Side-chain changes in a minibinder against a Roseibium head-tail joining protein

The binder covers the N-terminal helical region of a head-tail joining protein from unclassified Roseibium, along with neighbouring strands and loops. It is a minibinder of 76 residues in three helices. All structures and binding effects here are computed, and confirming them would take experiments.

Target sequence: MRSDIAQKAIDAAFSKLGVDGFYQPETGDPVPCKVLFSSDDDEPLDFGGKSRPVGRESVLKLRAAEVTPSKERVITIAETGAIYTIKSLPILSGCARLVWKFKAVAS

Starting binder: SEKIEKLFKKIDKIIDKIEKTGEVSREQLVQLANLIIDVLQMDEDELDDEIIEQLEKYYKKFKKFLEKWEKAKNHN

This is the structural model for those sequences.
Amino acid sequence: MRSDIAQKAIDAAFSKLGVDGFYQPETGDPVPCKVLFSSDDDEPLDFGGKSRPVGRESVLKLRAAEVTPSKERVITIAETGAIYTIKSLPILSGCARLVWKFKAVAS
Amino acid sequence: SEKIEKLFKKIDKIIDKIEKTGEVSREQLVQLANLIIDVLQMDEDELDDEIIEQLEKYYKKFKKFLEKWEKAKNHN
């Protein structure tokens, strides 16, 4: 894989289309980051037949150079104050391992 | 691979619509960005030289569409 193309594409996408957010690690100050929301038309919004879903599930991406996210930590969107809780194990895969992908629920 | 071919078809569809209408929206750019990133996250052995060459072509168009969108946004 030519990592310079991947890095350029990812940086352009996040810098121009990402929204400003803050990742709250287990310890320490919130970490500023760009948040890229993913549209997944094939993903149902149901939560496995539970009696009542209480949140909206979204697919989010973060850059590995900015944060190392963990399940159950929160990301706050700077403009709106919306809080997303990371609900799946973040996956860092593919060429150069540049982007985290995970599911999160707005509170 | 078959997964990459499906992603490329989705990218082509979005590009074709932008080129036919002459207009690009933020939502279309977010869709393109996510699709390109999803291909870039495939395993290295699935990304042969032909796929990388196609990704470079998609990235060049994506960059042009980004510039067009930014200029339209800032132009009142």

Each variant is built on and compared with the template, the best design so far. Target residues are labelled as such; all others belong to the binder.

Variant 1. L40→W + L66→Q replaces leucines that touch target M1 and A6, and target K16 and L17, respectively. Predicted affinity falls sharply. W40 meets target I5 and A6, while Q66 and W69 both lose target L17. Uncovering that leucine may be costly, though tryptophan's bulk could also contribute.

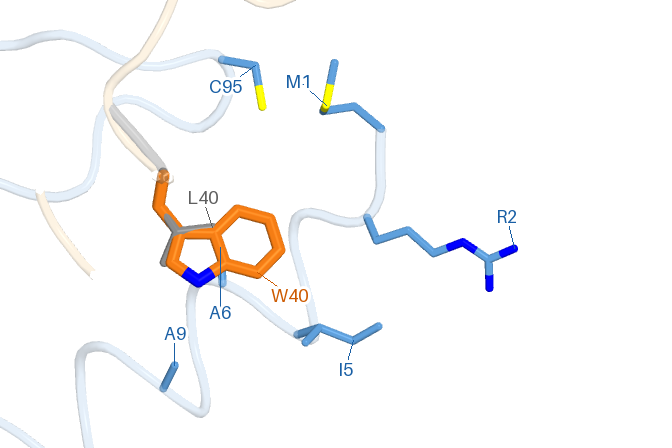
L40→W near target M1, I5 and A6, with the old side chain gray, the new one orange and target residues blue. Here and below, any dashes link polar atoms that lie close in one sampled model; the description keeps to bonds found in a majority of the models.

Variant 2. In L40→V + L47→I + W69→F, both original leucines touch target M1, and the tryptophan covers target L17. The set is expected to reduce affinity. V40 reaches only target A6, I47 moves to target R2, and F69 has no stable partner. The smaller side chains at 40 and 69 probably bury less nonpolar surface.

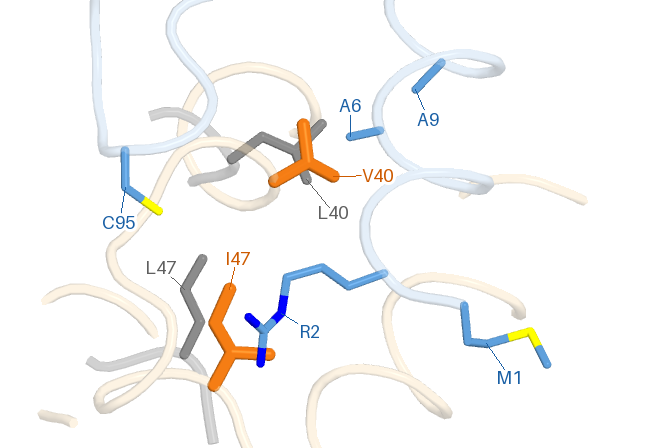
L40→V + L47→I near target M1, R2 and A6.

Variant 3. L40→F + I52→F alters residues in helices 2 and 3 that both rest against target M1. Predicted affinity rises, and this variant becomes the template. F40 lies against target I5 and A6, and F52 against target R2, which also gains a salt bridge to D49 and a hydrogen bond to the L47 backbone. Together, the rings may fit this helix end more closely.

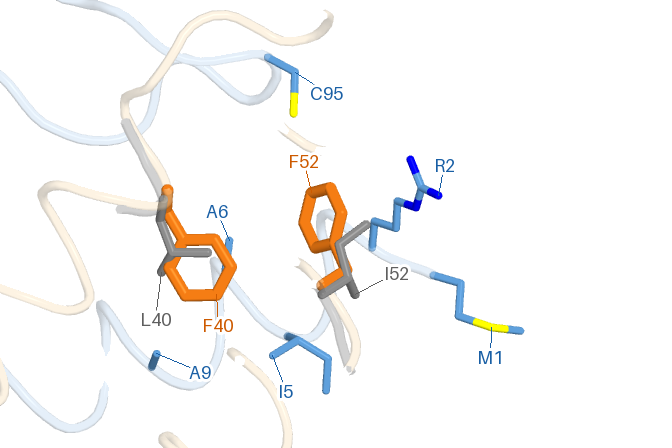
L40→F + I52→F beside target M1, R2, I5 and A6.

Variant 4. Q31→S + D38→N + E44→P changes a glutamine grazing target S39, an aspartate paired with target K61 and K101, and a loop glutamate against target C95. The combination is expected to enhance affinity and is carried forward. N38 hydrogen-bonds to both lysines, target E43 and the backbone of target D42, while P44 keeps the loop contact. S31 and L35 engage target D42, and K3 and K10 reach target D46 and D41. Removing negative charge plausibly lets this acidic stretch approach.

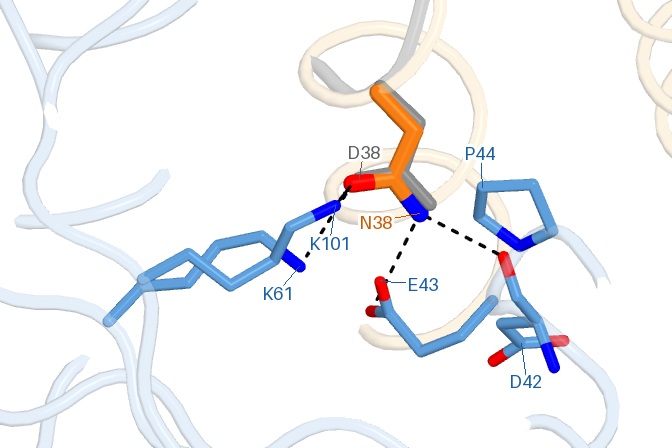
D38→N among target D42, E43, K61 and K101.

Variant 5. L35→I + I36→E changes a leucine against target D42 and an isoleucine just reaching target A9. Predicted affinity falls. I35 and S31 lose target D42, and E36 remains marginal. Leucine's shape may help hold the acidic stretch, although the added charge could also hurt.

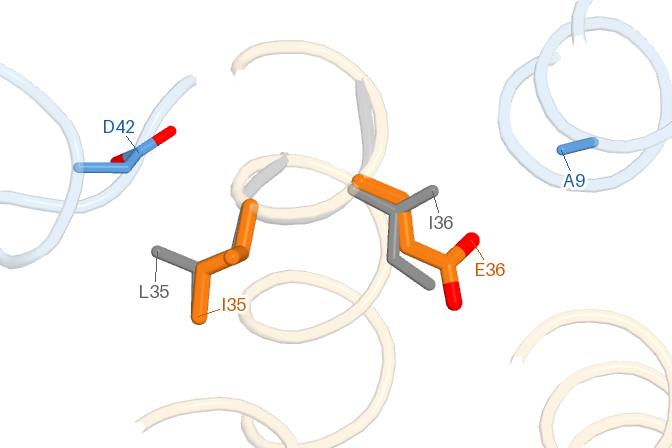
L35→I + I36→E with target A9 and D42.

Variant 6. Before R26→H + A33→L + I37→L, R26 bonds to the backbone of target L17, A33 skims target A13 and L17, and I37 sits among target I10, K61 and V99. A large fall in predicted affinity follows. The binder shifts, H26 loses the hydrogen bond, and both new leucines lie against the target helix, with L37 leaving the strands. Crowding in the middle of helix 2 is a likely cause.

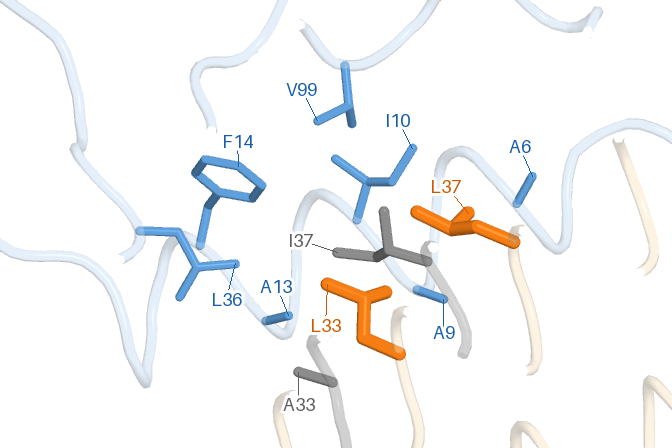
A33→L + I37→L near target A9, I10, A13 and V99.

Variant 7. R26→V + Y59→M + L66→R replaces two partners of target L17 and a tyrosine lying along target I5, K8 and A9. It is expected to reduce affinity greatly. M59 keeps the tyrosine's contacts, but V26 scarcely reaches target L17 and R66 loses it. Arginine probably suits this site poorly, placing positive charge beside target K16.

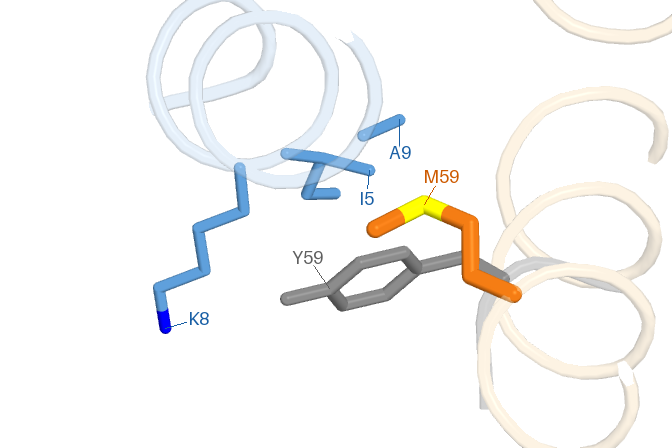
Y59→M alongside target I5, K8 and A9.

Variant 8. K3→P + E70→D alters residues that form salt bridges with target D46 and K16, respectively. Predicted affinity is essentially unchanged, and the template stays. D70 keeps its bridge while P3 has no lasting contact, suggesting that the helix 1 salt bridge is dispensable.

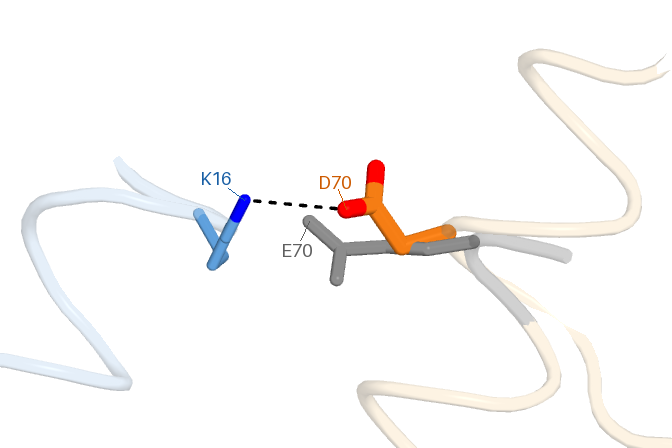
E70→D beside target K16.

Variant 9. A33→V + L35→A + L47→M changes L35, which rests on target D42, and two marginal contacts, A33 near target A13 and L47 near target R2. Predicted affinity falls steeply. V33 touches target A13, but A35 and M47 find no stable partners, and K3, K10 and S31 release the acidic stretch. Shortening L35 may remove that stretch's support.

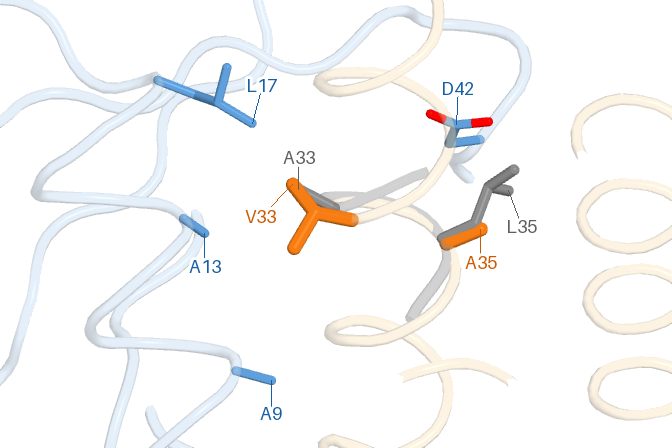
A33→V + L35→A with target A13, L17 and D42.

Variant 10. I37→L + N38→K + L66→W alters packing against target I10 and V99, hydrogen bonds around target K61 and K101, and coverage of target L17. A large reduction in affinity is expected. The complex cannot be modelled reliably, so contacts offer no explanation, though K38 might repel the target lysines.

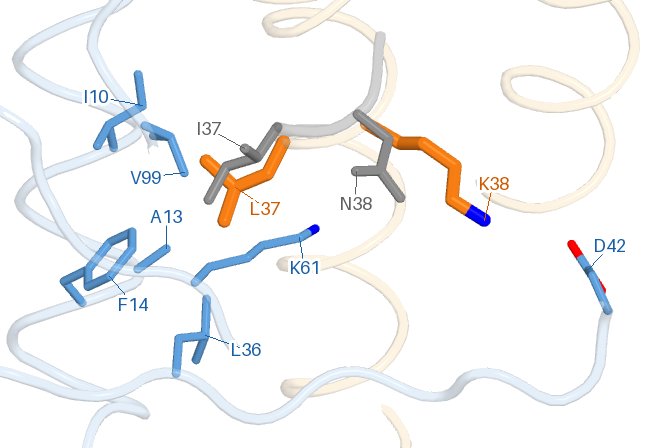
I37→L + N38→K with target I10, D42, K61 and V99.

Variant 11. In K6→E + R26→E + F52→M, the original lysine has no regular partner, the arginine bonds to the backbone of target L17, and the phenylalanine touches target R2. Predicted affinity holds level, and the changes are not kept. E6 stays free, E26 loses the bond, and M52 retains target R2. Neither that hydrogen bond nor a ring at 52 appears essential.

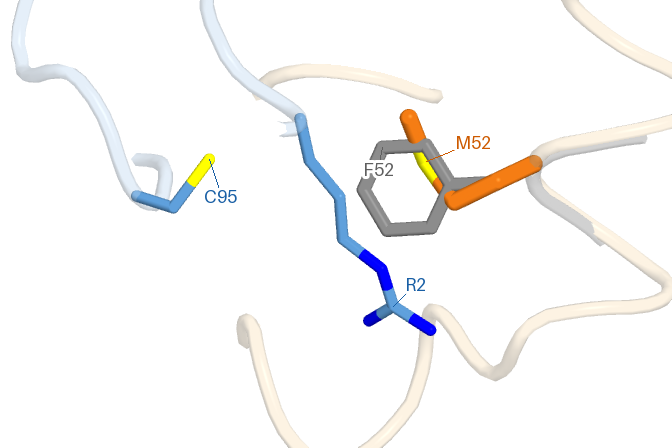
F52→M near target R2 and C95.

Variant 12. L35→V + I37→F + L66→M exchanges nonpolar residues touching target D42, V99 and L17, respectively. Predicted affinity falls substantially. All three contacts disappear as the binder moves, with F37 settling against target A9, I10 and A13. The ring may be too large for the space isoleucine fills.

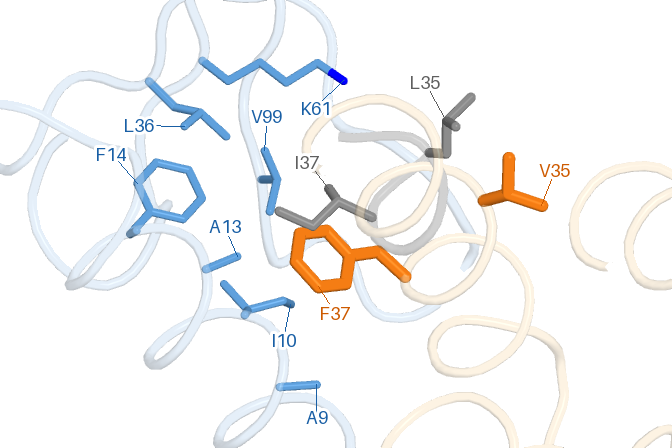
L35→V + I37→F with target A9, I10, A13 and V99.

Variant 13. N38→D + F52→M restores aspartate where asparagine bonds to target D42, E43, K61 and K101, and replaces the ring against target R2. This pair is expected to reduce affinity. D38 forms salt bridges with both lysines, but bonds to the acidic stretch vanish. Because M52 keeps its contact and is tolerated in variant 11, repulsion between D38 and the target's acids is the likelier cause.

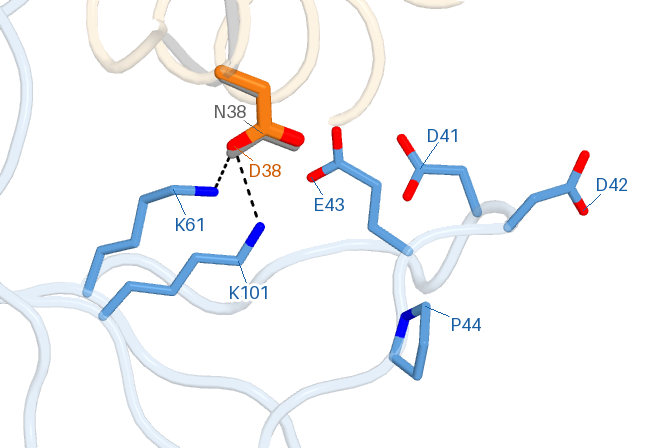
N38→D among target D41, D42, E43, K61 and K101.

Variant 14. L35→K + E56→L + L66→Q replaces residues lying against target D42, I5 and L17, respectively. Predicted affinity falls. K35 forms salt bridges with target D41 and D42, and L56 keeps target I5, but Q66 loses target L17 and F62 loses target A13. The lost nonpolar packing seems to outweigh the new charge pairs.

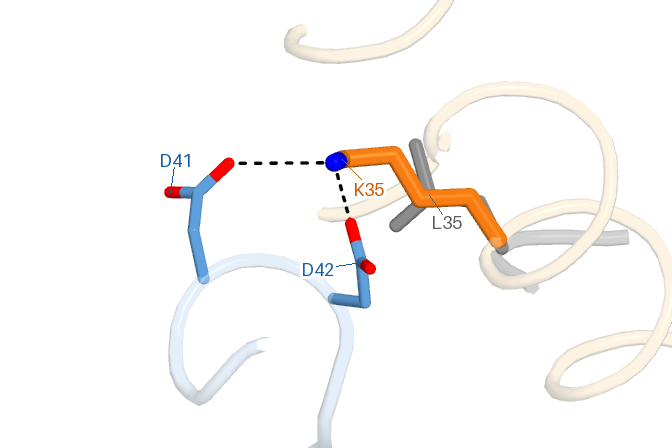
L35→K beside target D41 and D42.

Variant 15. K3→H + F52→L + Y59→F changes the partners of target D46, target R2, and target I5, K8 and A9. The result is a fall in predicted affinity. H3 loses the salt bridge, L52 moves to target M1, and F59 lets go of target I5. Since variant 8 tolerates losing that bridge, looser packing along helix 3 is the more plausible reason.

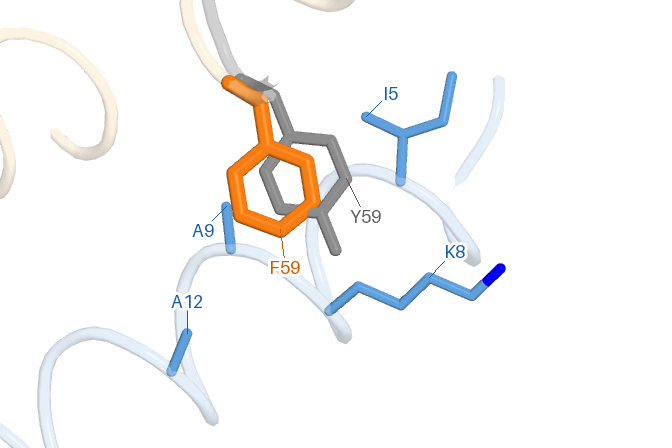
Y59→F near target I5, K8, A9 and A12.

Variant 16. A33→V + L66→V + E70→L alters an alanine skimming target A13, a leucine on target K16 and L17, and a glutamate paired with target K16. These changes are expected to reduce affinity. V33 packs against target A13 and L17, but V66 loses target L17, L70 loses the salt bridge, and F62 loses target A13. The gain at 33 apparently cannot offset these losses.

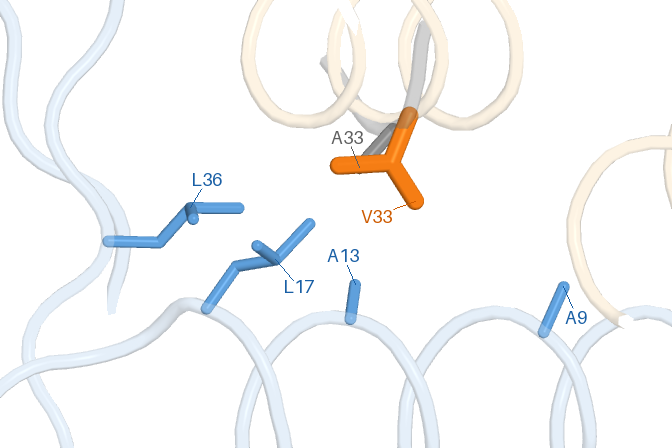
A33→V near target A9, A13, L17 and L36.

The best design is variant 4, which carries Q31→S + D38→N + L40→F + E44→P + I52→F. Its predicted affinity is far above that of the starting binder, and its interface is modelled with confidence.

Final binder: SEKIEKLFKKIDKIIDKIEKTGEVSREQLVSLANLIINVFQMDPDELDDEIFEQLEKYYKKFKKFLEKWEKAKNHN

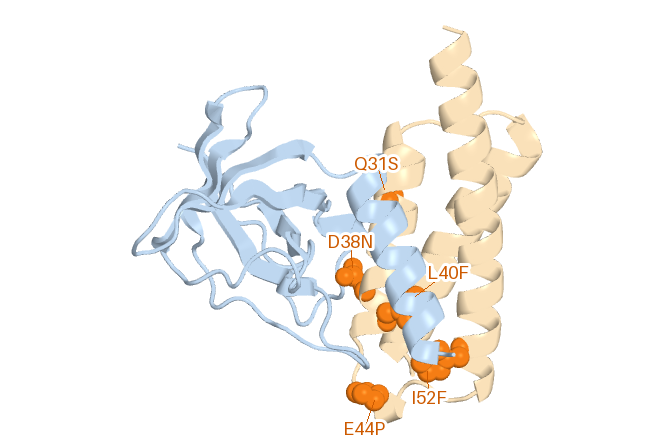
The final complex, with the target pale blue, the binder pale orange and side chains that differ from the start as orange spheres.

The predictions favor a binder that covers the target helix with nonpolar side chains: F40 near target I5 and A6, Y59 along the middle, and L29, V30, F62, L66 and W69 around target L17. Position 52 accepts phenylalanine or methionine against target R2, and position 70 either acid against target K16. At the centre, I37 spans the target's helix and strands, while N34 and Q41, both untested, hydrogen-bond to its backbone. Where target lysines adjoin acidic residues, the models prefer neutral, polar N38, accompanied by S31 and L35.

The predictions argue against charge at 38, added bulk at 33 or 37, and replacing L35, I37 or L66. Every variant with such a change has lower predicted affinity, although none tests that change alone.